How does a small helical protein hold on to a surface made largely of greasy side chains, spread over helices and loops and interspersed with charges? It has to cover the nonpolar groups closely without leaving polar ones stranded. That is the problem posed by this site on a HIT domain-containing protein from leotiomyceta. All structures and binding effects described here are computed, and none has been measured.

Target sequence: MLKEIWHYLANLEWTERVQLICKFCHRGNFTNIVYEDDDVIAIDNVRLAGQHHWLIMPKRHVARDIESLNGGHAALLEEMDRVKDYLLEQNCPDLPRSAVHSGYHRGRRKLVGNIFYPDIVSIHHLHLHVIVRPRLAMRLFKYPPWLPLMWKSDTRVLREIRRQM

Starting minibinder, 74 residues: SFEERIKKKIKKLLKKYEKFMKEAKENGEDDKEFVIMKFMKKLDKEKGDSPNKENRIAYLIVHMLVMKEFFKDN

Predicted structure:
Amino acid sequence: MLKEIWHYLANLEWTERVQLICKFCHRGNFTNIVYEDDDVIAIDNVRLAGQHHWLIMPKRHVARDIESLNGGHAALLEEMDRVKDYLLEQNCPDLPRSAVHSGYHRGRRKLVGNIFYPDIVSIHHLHLHVIVRPRLAMRLFKYPPWLPLMWKSDTRVLREIRRQM
Amino acid sequence: SFEERIKKKIKKLLKKYEKFMKEAKENGEDDKEFVIMKFMKKLDKEKGDSPNKENRIAYLIVHMLVMKEFFKDN
């Protein structure tokens, strides 16, 4: 039985509190920066789920994941969307949009009663996944568009946040 | 209690996962991503065949746990 699974089973909650130091807050931790401006940074993911796999994030520790975002974050999400378009144009100019899979894993929240969803967000610093030509298993099971309890598209998140402005 | 029933179901499914992965390794299946995909397809079929909501919750939780452990991000 894996250690993290054991912790979850004890309380049906992923209450890990050991992320006192955020790996994504310090640009010195990145060896693979593909974009940077004053507010946003993007990196190559170490474990690719497709032909390209970028992580786009605010430079500041604005939020741990999408569950706490509100209308005040609309401008940030729009900048991240512009960076996504820039990276696609620079690296994949002839790529059909159907070949791009992008979005966020859902964070900690209640499922039912006292049971919480497992926290599948491994780094508690908001980051957008942009995956070009994802492998089938990754798209179906790790970044599943058919399972909104686990994954939410960036288009959906931005639309929802804009409604809160 | 409801929570204890869910814990038992999750443990049972995780034992099935461990057995499935062990048998695949013993059979020389070294494409771990493909083996996990096969398990996830089997799990999804069992979920679809089950009318029990508590089973469906356990299946969902096991799906997330397996994905987090196996496909950790940077």

The binder has three helices and a short tail. Each round makes one replacement in the parent sequence, the best design so far, and is judged against it.

Round 1 begins in the binder's tail. What happens when F71E exchanges an aromatic ring for a carboxylate?

Result: The replacement is computed to be unfavorable. F71 lies against target M138 and K142, and its backbone hydrogen-bonds to K142. The variant cannot be placed reliably, so its contacts are unknown. A nearby lysine might seem to invite an acid, but nonpolar cover probably matters more here.

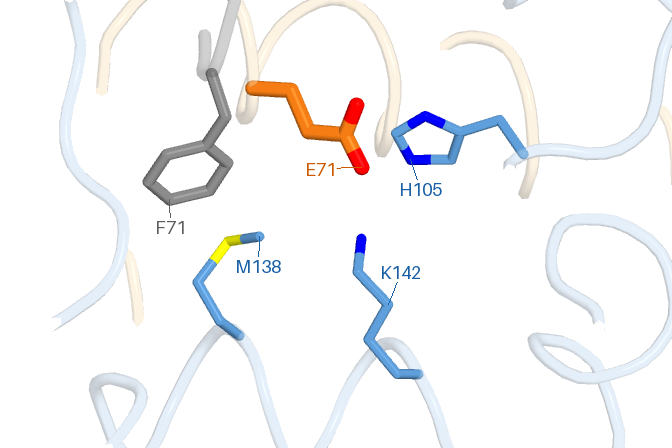
F71E beside target H105, M138 and K142, with the old side chain in gray, the new one in orange and target residues in blue. Here and below, any dashes link polar atoms that lie close in one sampled model; only those that persist from model to model count as bonds in the text.

In round 2, what does the larger ring of F2W do at the start of helix 1?

Result: Predicted affinity is essentially unchanged, and the parent sequence stays. Either ring rests on target V112 and I115. Elsewhere, binder Y17 gains target M1, while binder I6 loses target L12 and binder I61 loses target L111. The extra bulk apparently finds nothing new to cover.

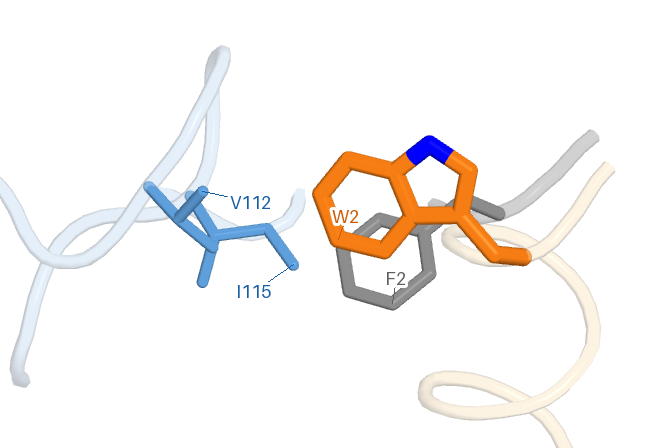
F2W with target V112 and I115.

How does K68P, late in helix 3, fare in round 3?

Result: It ranks lower. K68 lies along target W14, D119 and I120 and hydrogen-bonds to the D119 backbone, whereas proline only grazes target I120 and M150. The salt bridge from binder E33 to target R135 also disappears. Proline lacks lysine's reach and may distort the helix as well.

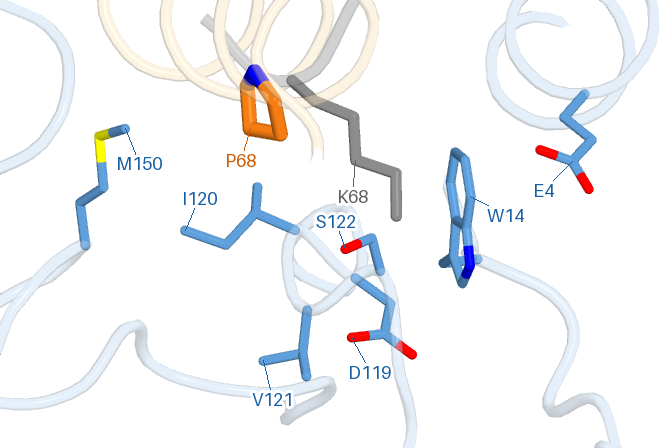
K68P among target E4, W14, D119, I120, V121, S122 and M150.

Round 4 moves to helix 2. What follows when K41Y trades a positive charge for an aromatic ring?

Result: Predicted affinity increases, and K41Y enters the parent sequence. Both side chains merely brush target F141, so direct contact does not explain the gain. Binder D44 now meets target W146, and binder D73 forms a salt bridge with target R47, suggesting an indirect effect on how the binder sits.

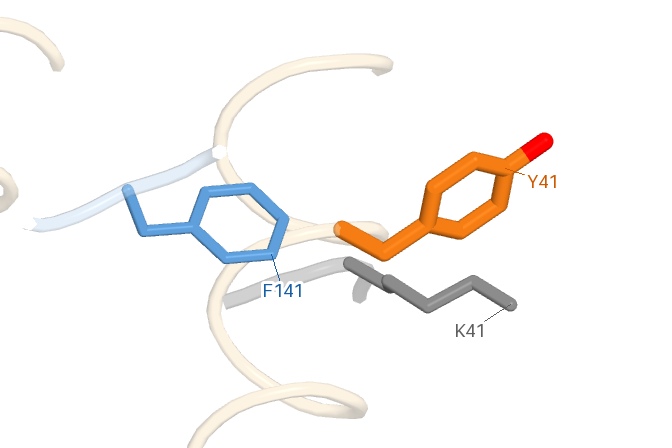
K41Y near target F141.

What does round 5 bring with K11T, a shorter, uncharged side chain in helix 1?

Result: The design ranks lower. In the current parent sequence, K11 leans on target W6; threonine gives this up and only skims target L9. Lysine's long carbon chain can act as a packing surface, which a short, branched residue probably cannot supply.

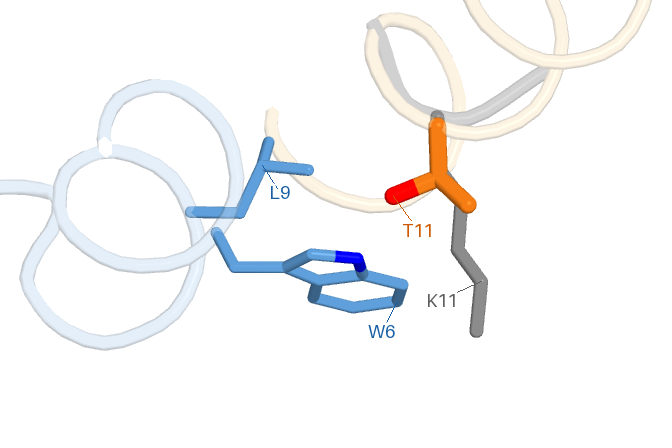
K11T with target W6 and L9.

Round 6 returns to the tail. How does the nonpolar replacement K72L compare?

Result: Predicted affinity decreases sharply. Lysine has only glancing contact with target L2 and S122, and leucine with target E4 and S122, which hardly explains so large a drop. Possibly a positive charge suits the neighborhood of E4, its salt-bridge partner in the starting design.

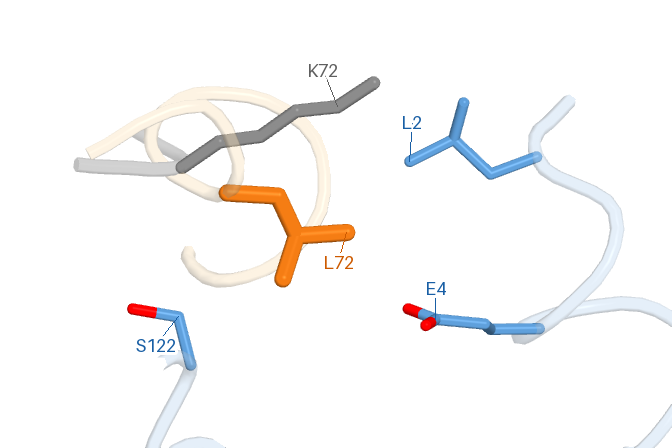
K72L near target L2, E4 and S122.

What if I61G removes a side chain from the middle of helix 3, as in round 7?

Result: This is computed to be strongly unfavorable. I61 nestles against target Y8, L111 and P118, and the glycine variant has no dependable binding pose. Glycine would be expected both to leave that hydrophobic patch uncovered and to loosen the helix.

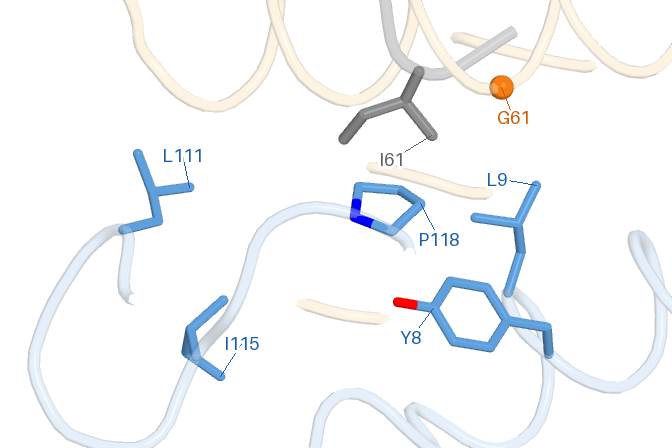
I61G with target Y8, L9, L111, I115 and P118.

Further along helix 3, what comes of M67Y in round 8?

Result: The variant ranks far lower. M67 contacts target F141, K142 and M150, with a backbone hydrogen bond to K142. Tyrosine keeps F141 and M150 and hydrogen-bonds to target H105, but lets go of K142. Binder D44 and L60 lose target W146 and L147, and binder H63 loses its bond to the F141 backbone. The rigid ring seems to win one hydrogen bond by disturbing the surrounding fit.

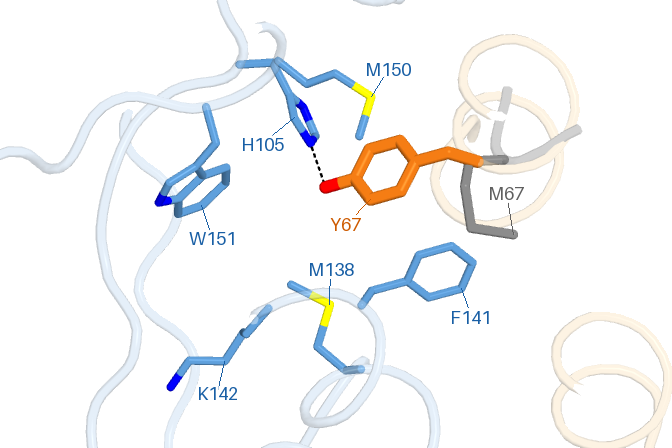
M67Y among target H105, M138, F141, K142, M150 and W151.

In round 9, how does the binder respond to N74L at its C terminus?

Result: There is a large decrease in predicted affinity. Here N74 touches and hydrogen-bonds to target K142. Leucine, whose side chain cannot make such a bond, settles on target F24 and L55 instead, and binder H63 stops packing against target F141. The new greasy contacts apparently do not repay these losses.

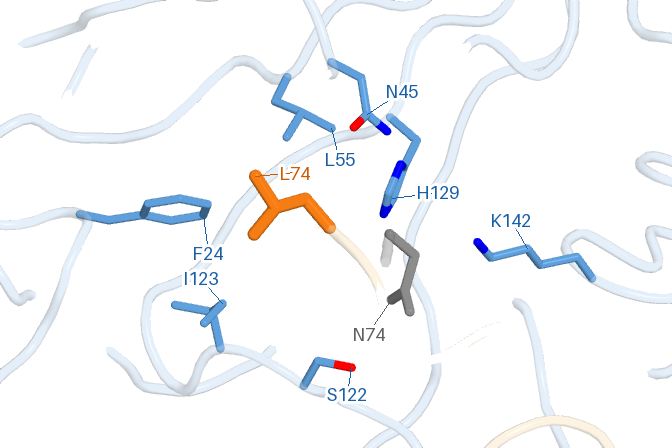
N74L with target F24, N45, L55, S122, I123, H129 and K142.

Round 10 swaps one nonpolar residue for another in helix 2. What is the effect of M37L?

Result: It is computed to be highly unfavorable. M37 spans target L136, A137 and F141; leucine exchanges L136 for M138. Binder D44 picks up target F141, but binder D73 loses its salt bridge to target R47. Similar greasiness seems insufficient when the shape changes from straight to branched.

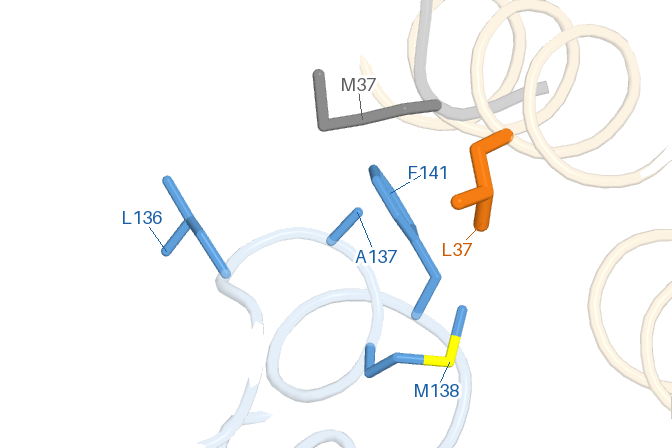
M37L against target L136, A137, M138 and F141.

One helical turn earlier, what does E33Y do in round 11?

Result: The design ranks much lower. E33 forms a salt bridge with target R135 and touches A137. Tyrosine keeps A137 and reaches target F141, but the charge pair is gone. Binder F71 gains F141 too, while binder M37, M40 and D44 lose target A137, F141 and W146, respectively. The ring probably displaces existing packing as well as removing a useful charge.

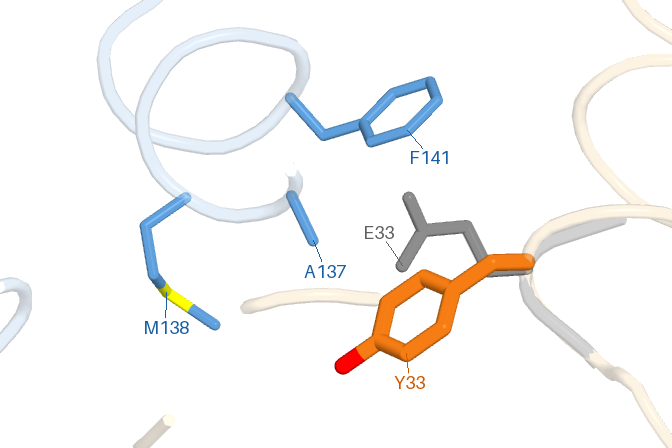
E33Y with target A137, M138 and F141, the old binder laid onto the new pose.

Round 12 keeps a positive charge in helix 2 but changes its shape. How does K47R fare?

Result: It ranks higher and joins K41Y in the parent sequence. Lysine just grazes target L147, and arginine grazes both W146 and L147. Binder I57 gains target L111, although binder D73 loses its salt bridge to the target's own R47. Arginine's broad, flat tip may suit the edge of this patch, but such light contact leaves the cause uncertain.

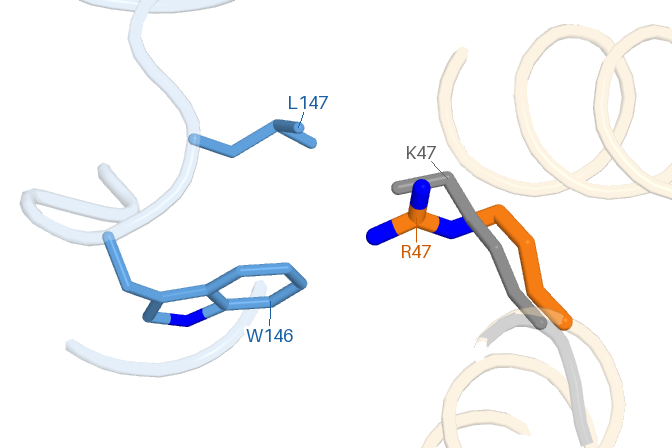
Binder K47R beside target W146 and L147.

What happens in round 13, when E69D shortens an acid at the end of helix 3?

Result: The replacement is computed to be favorable and is carried forward. Glutamate contacts target L2 and I5, whereas aspartate contacts M1 and I5. Binder D73 again pairs with target R47, while binder K68 stops packing on target D119 and binder F71 loses its backbone bond to target K142. The shorter acid may let the tail settle better, though the salt bridge cannot be the whole story, since round 12 gained in rank while losing it.

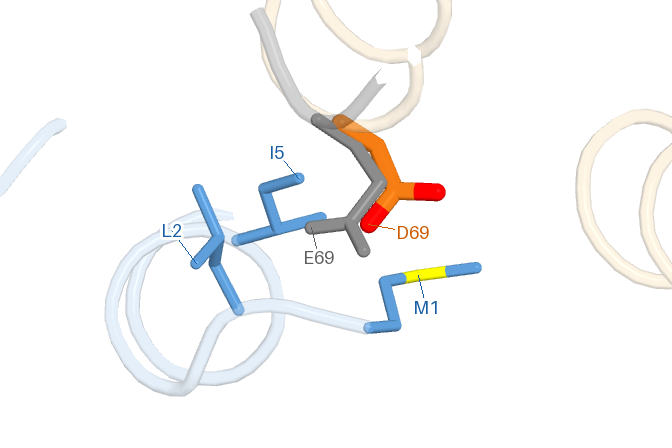
E69D with target M1, L2 and I5.

Round 14 revisits helix 3. What difference does one carbon make in I61V?

Result: Predicted affinity decreases. Valine holds target Y8 and P118 but falls short of L111. Binder E33 gains target A137 and M138, and binder M67 a backbone bond to target K142, while binder D73 packs less on target R47. Together with the larger loss for glycine, this suggests that position 61 needs isoleucine's full volume.

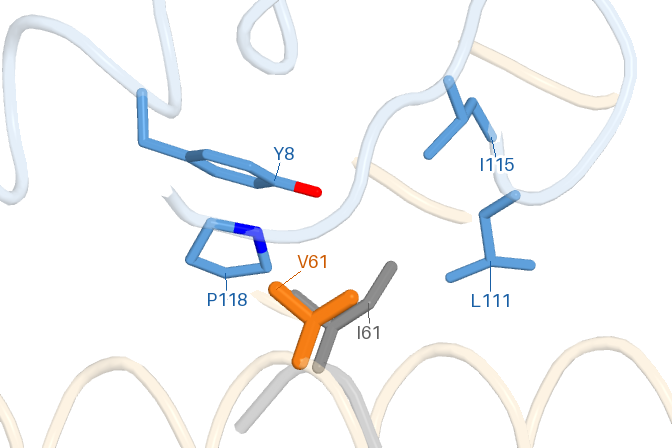
I61V with target Y8, L111, I115 and P118.

In round 15, what follows from placing a ring in helix 2 with M40F?

Result: The variant ranks far below the parent sequence. Both residues touch target F141, but binder M67 now loses F141 and gains target I120. Binder I57 leaves target L111, and binder N74 trades a hydrogen bond to the target R47 backbone for one to K142. The stiffer ring may crowd a space that flexible methionines can share.

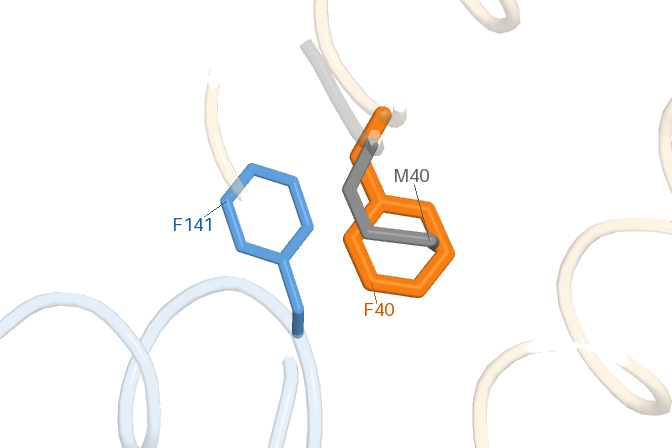
M40F beside target F141.

Round 16 moves a branch point in helix 3. How does L60I compare?

Result: Predicted affinity decreases steeply. Leucine rests on target L147, isoleucine on L149 instead. Binder E33 gains target M138, but binder I57 loses target L111, and both the D73 salt bridge and the N74 hydrogen bond to target R47 vanish. With size unchanged, branching next to the backbone is the likely cause.

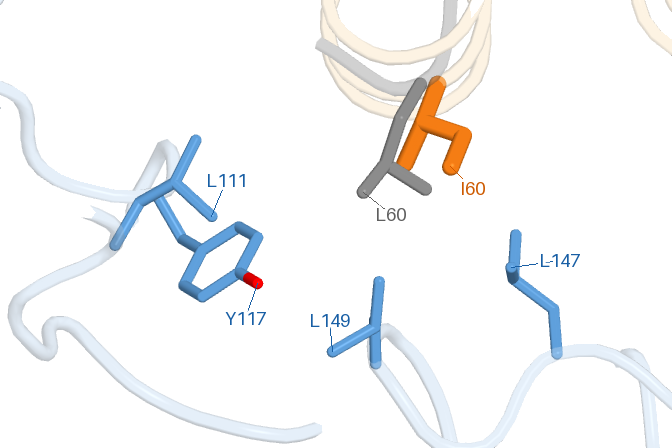
L60I with target L111, Y117, L147 and L149.

What does the compact side chain of M37V do to helix 2 in round 17?

Result: This is computed to be very unfavorable. Valine retains target A137 and F141 but misses L136. Leucine also missed that residue, so both results point to the value of methionine's long, unbranched reach.

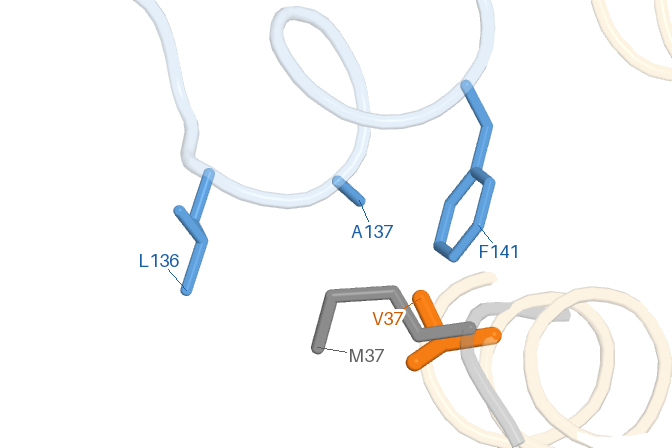
M37V against target L136, A137 and F141.

In round 18, how does helix 1 respond to the charge introduced by I6E?

Result: The design ranks far lower. I6 sits against target L12 and I115, while glutamate finds no lasting partner. Binder E33 and K68 gain target M138 and D119, but binder M37 loses target L136 and binder N74 its bond to the target R47 backbone. A carboxylate is presumably too costly to bury between two hydrocarbon side chains.

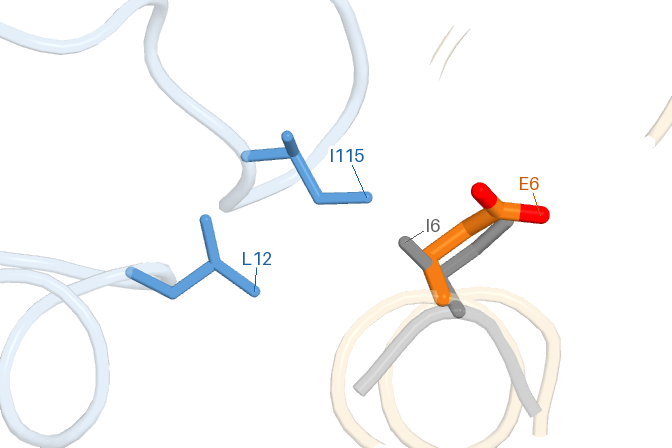
I6E with target L12 and I115.

The best design overall is K41Y/K47R/E69D. It ranks far higher than the start in predicted binding, and its interface is modelled with confidence.

Final sequence: SFEERIKKKIKKLLKKYEKFMKEAKENGEDDKEFVIMKFMYKLDKERGDSPNKENRIAYLIVHMLVMKDFFKDN

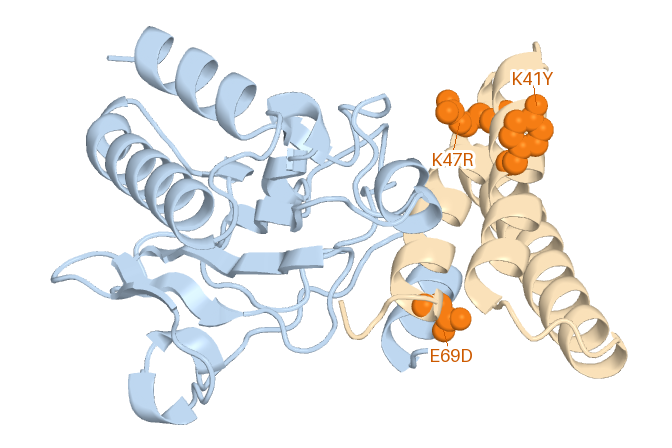
The final complex, with the target in pale blue, the binder in pale orange and the side chains that differ from the start as orange spheres.

The predictions favor a closely fitted hydrophobic center. Binder I61 needs enough bulk to span target Y8, L111 and P118, L60 suits target L147, and flexible methionines at 37, 40 and 67 surround target F141. Helix 1 adds an aromatic at 2, nonpolar I6 against target L12 and I115, and a long side chain at 11, while F71 covers target M138 and K142. Binder H63, M64 and L65 also sit in the interface, though they are untested.

Around that center, the predictions favor polar residues: E33 for target R135, lysines at 68 and 72, and asparagine at 74. The computed gains come from the margins, with tyrosine at 41, arginine at 47 and aspartate at 69. They argue against acids on the greasy patches, glycine or proline in helix 3, rings in place of the methionines at 40 and 67, and shortening or rebranching the central side chains, even when the replacement looks conservative.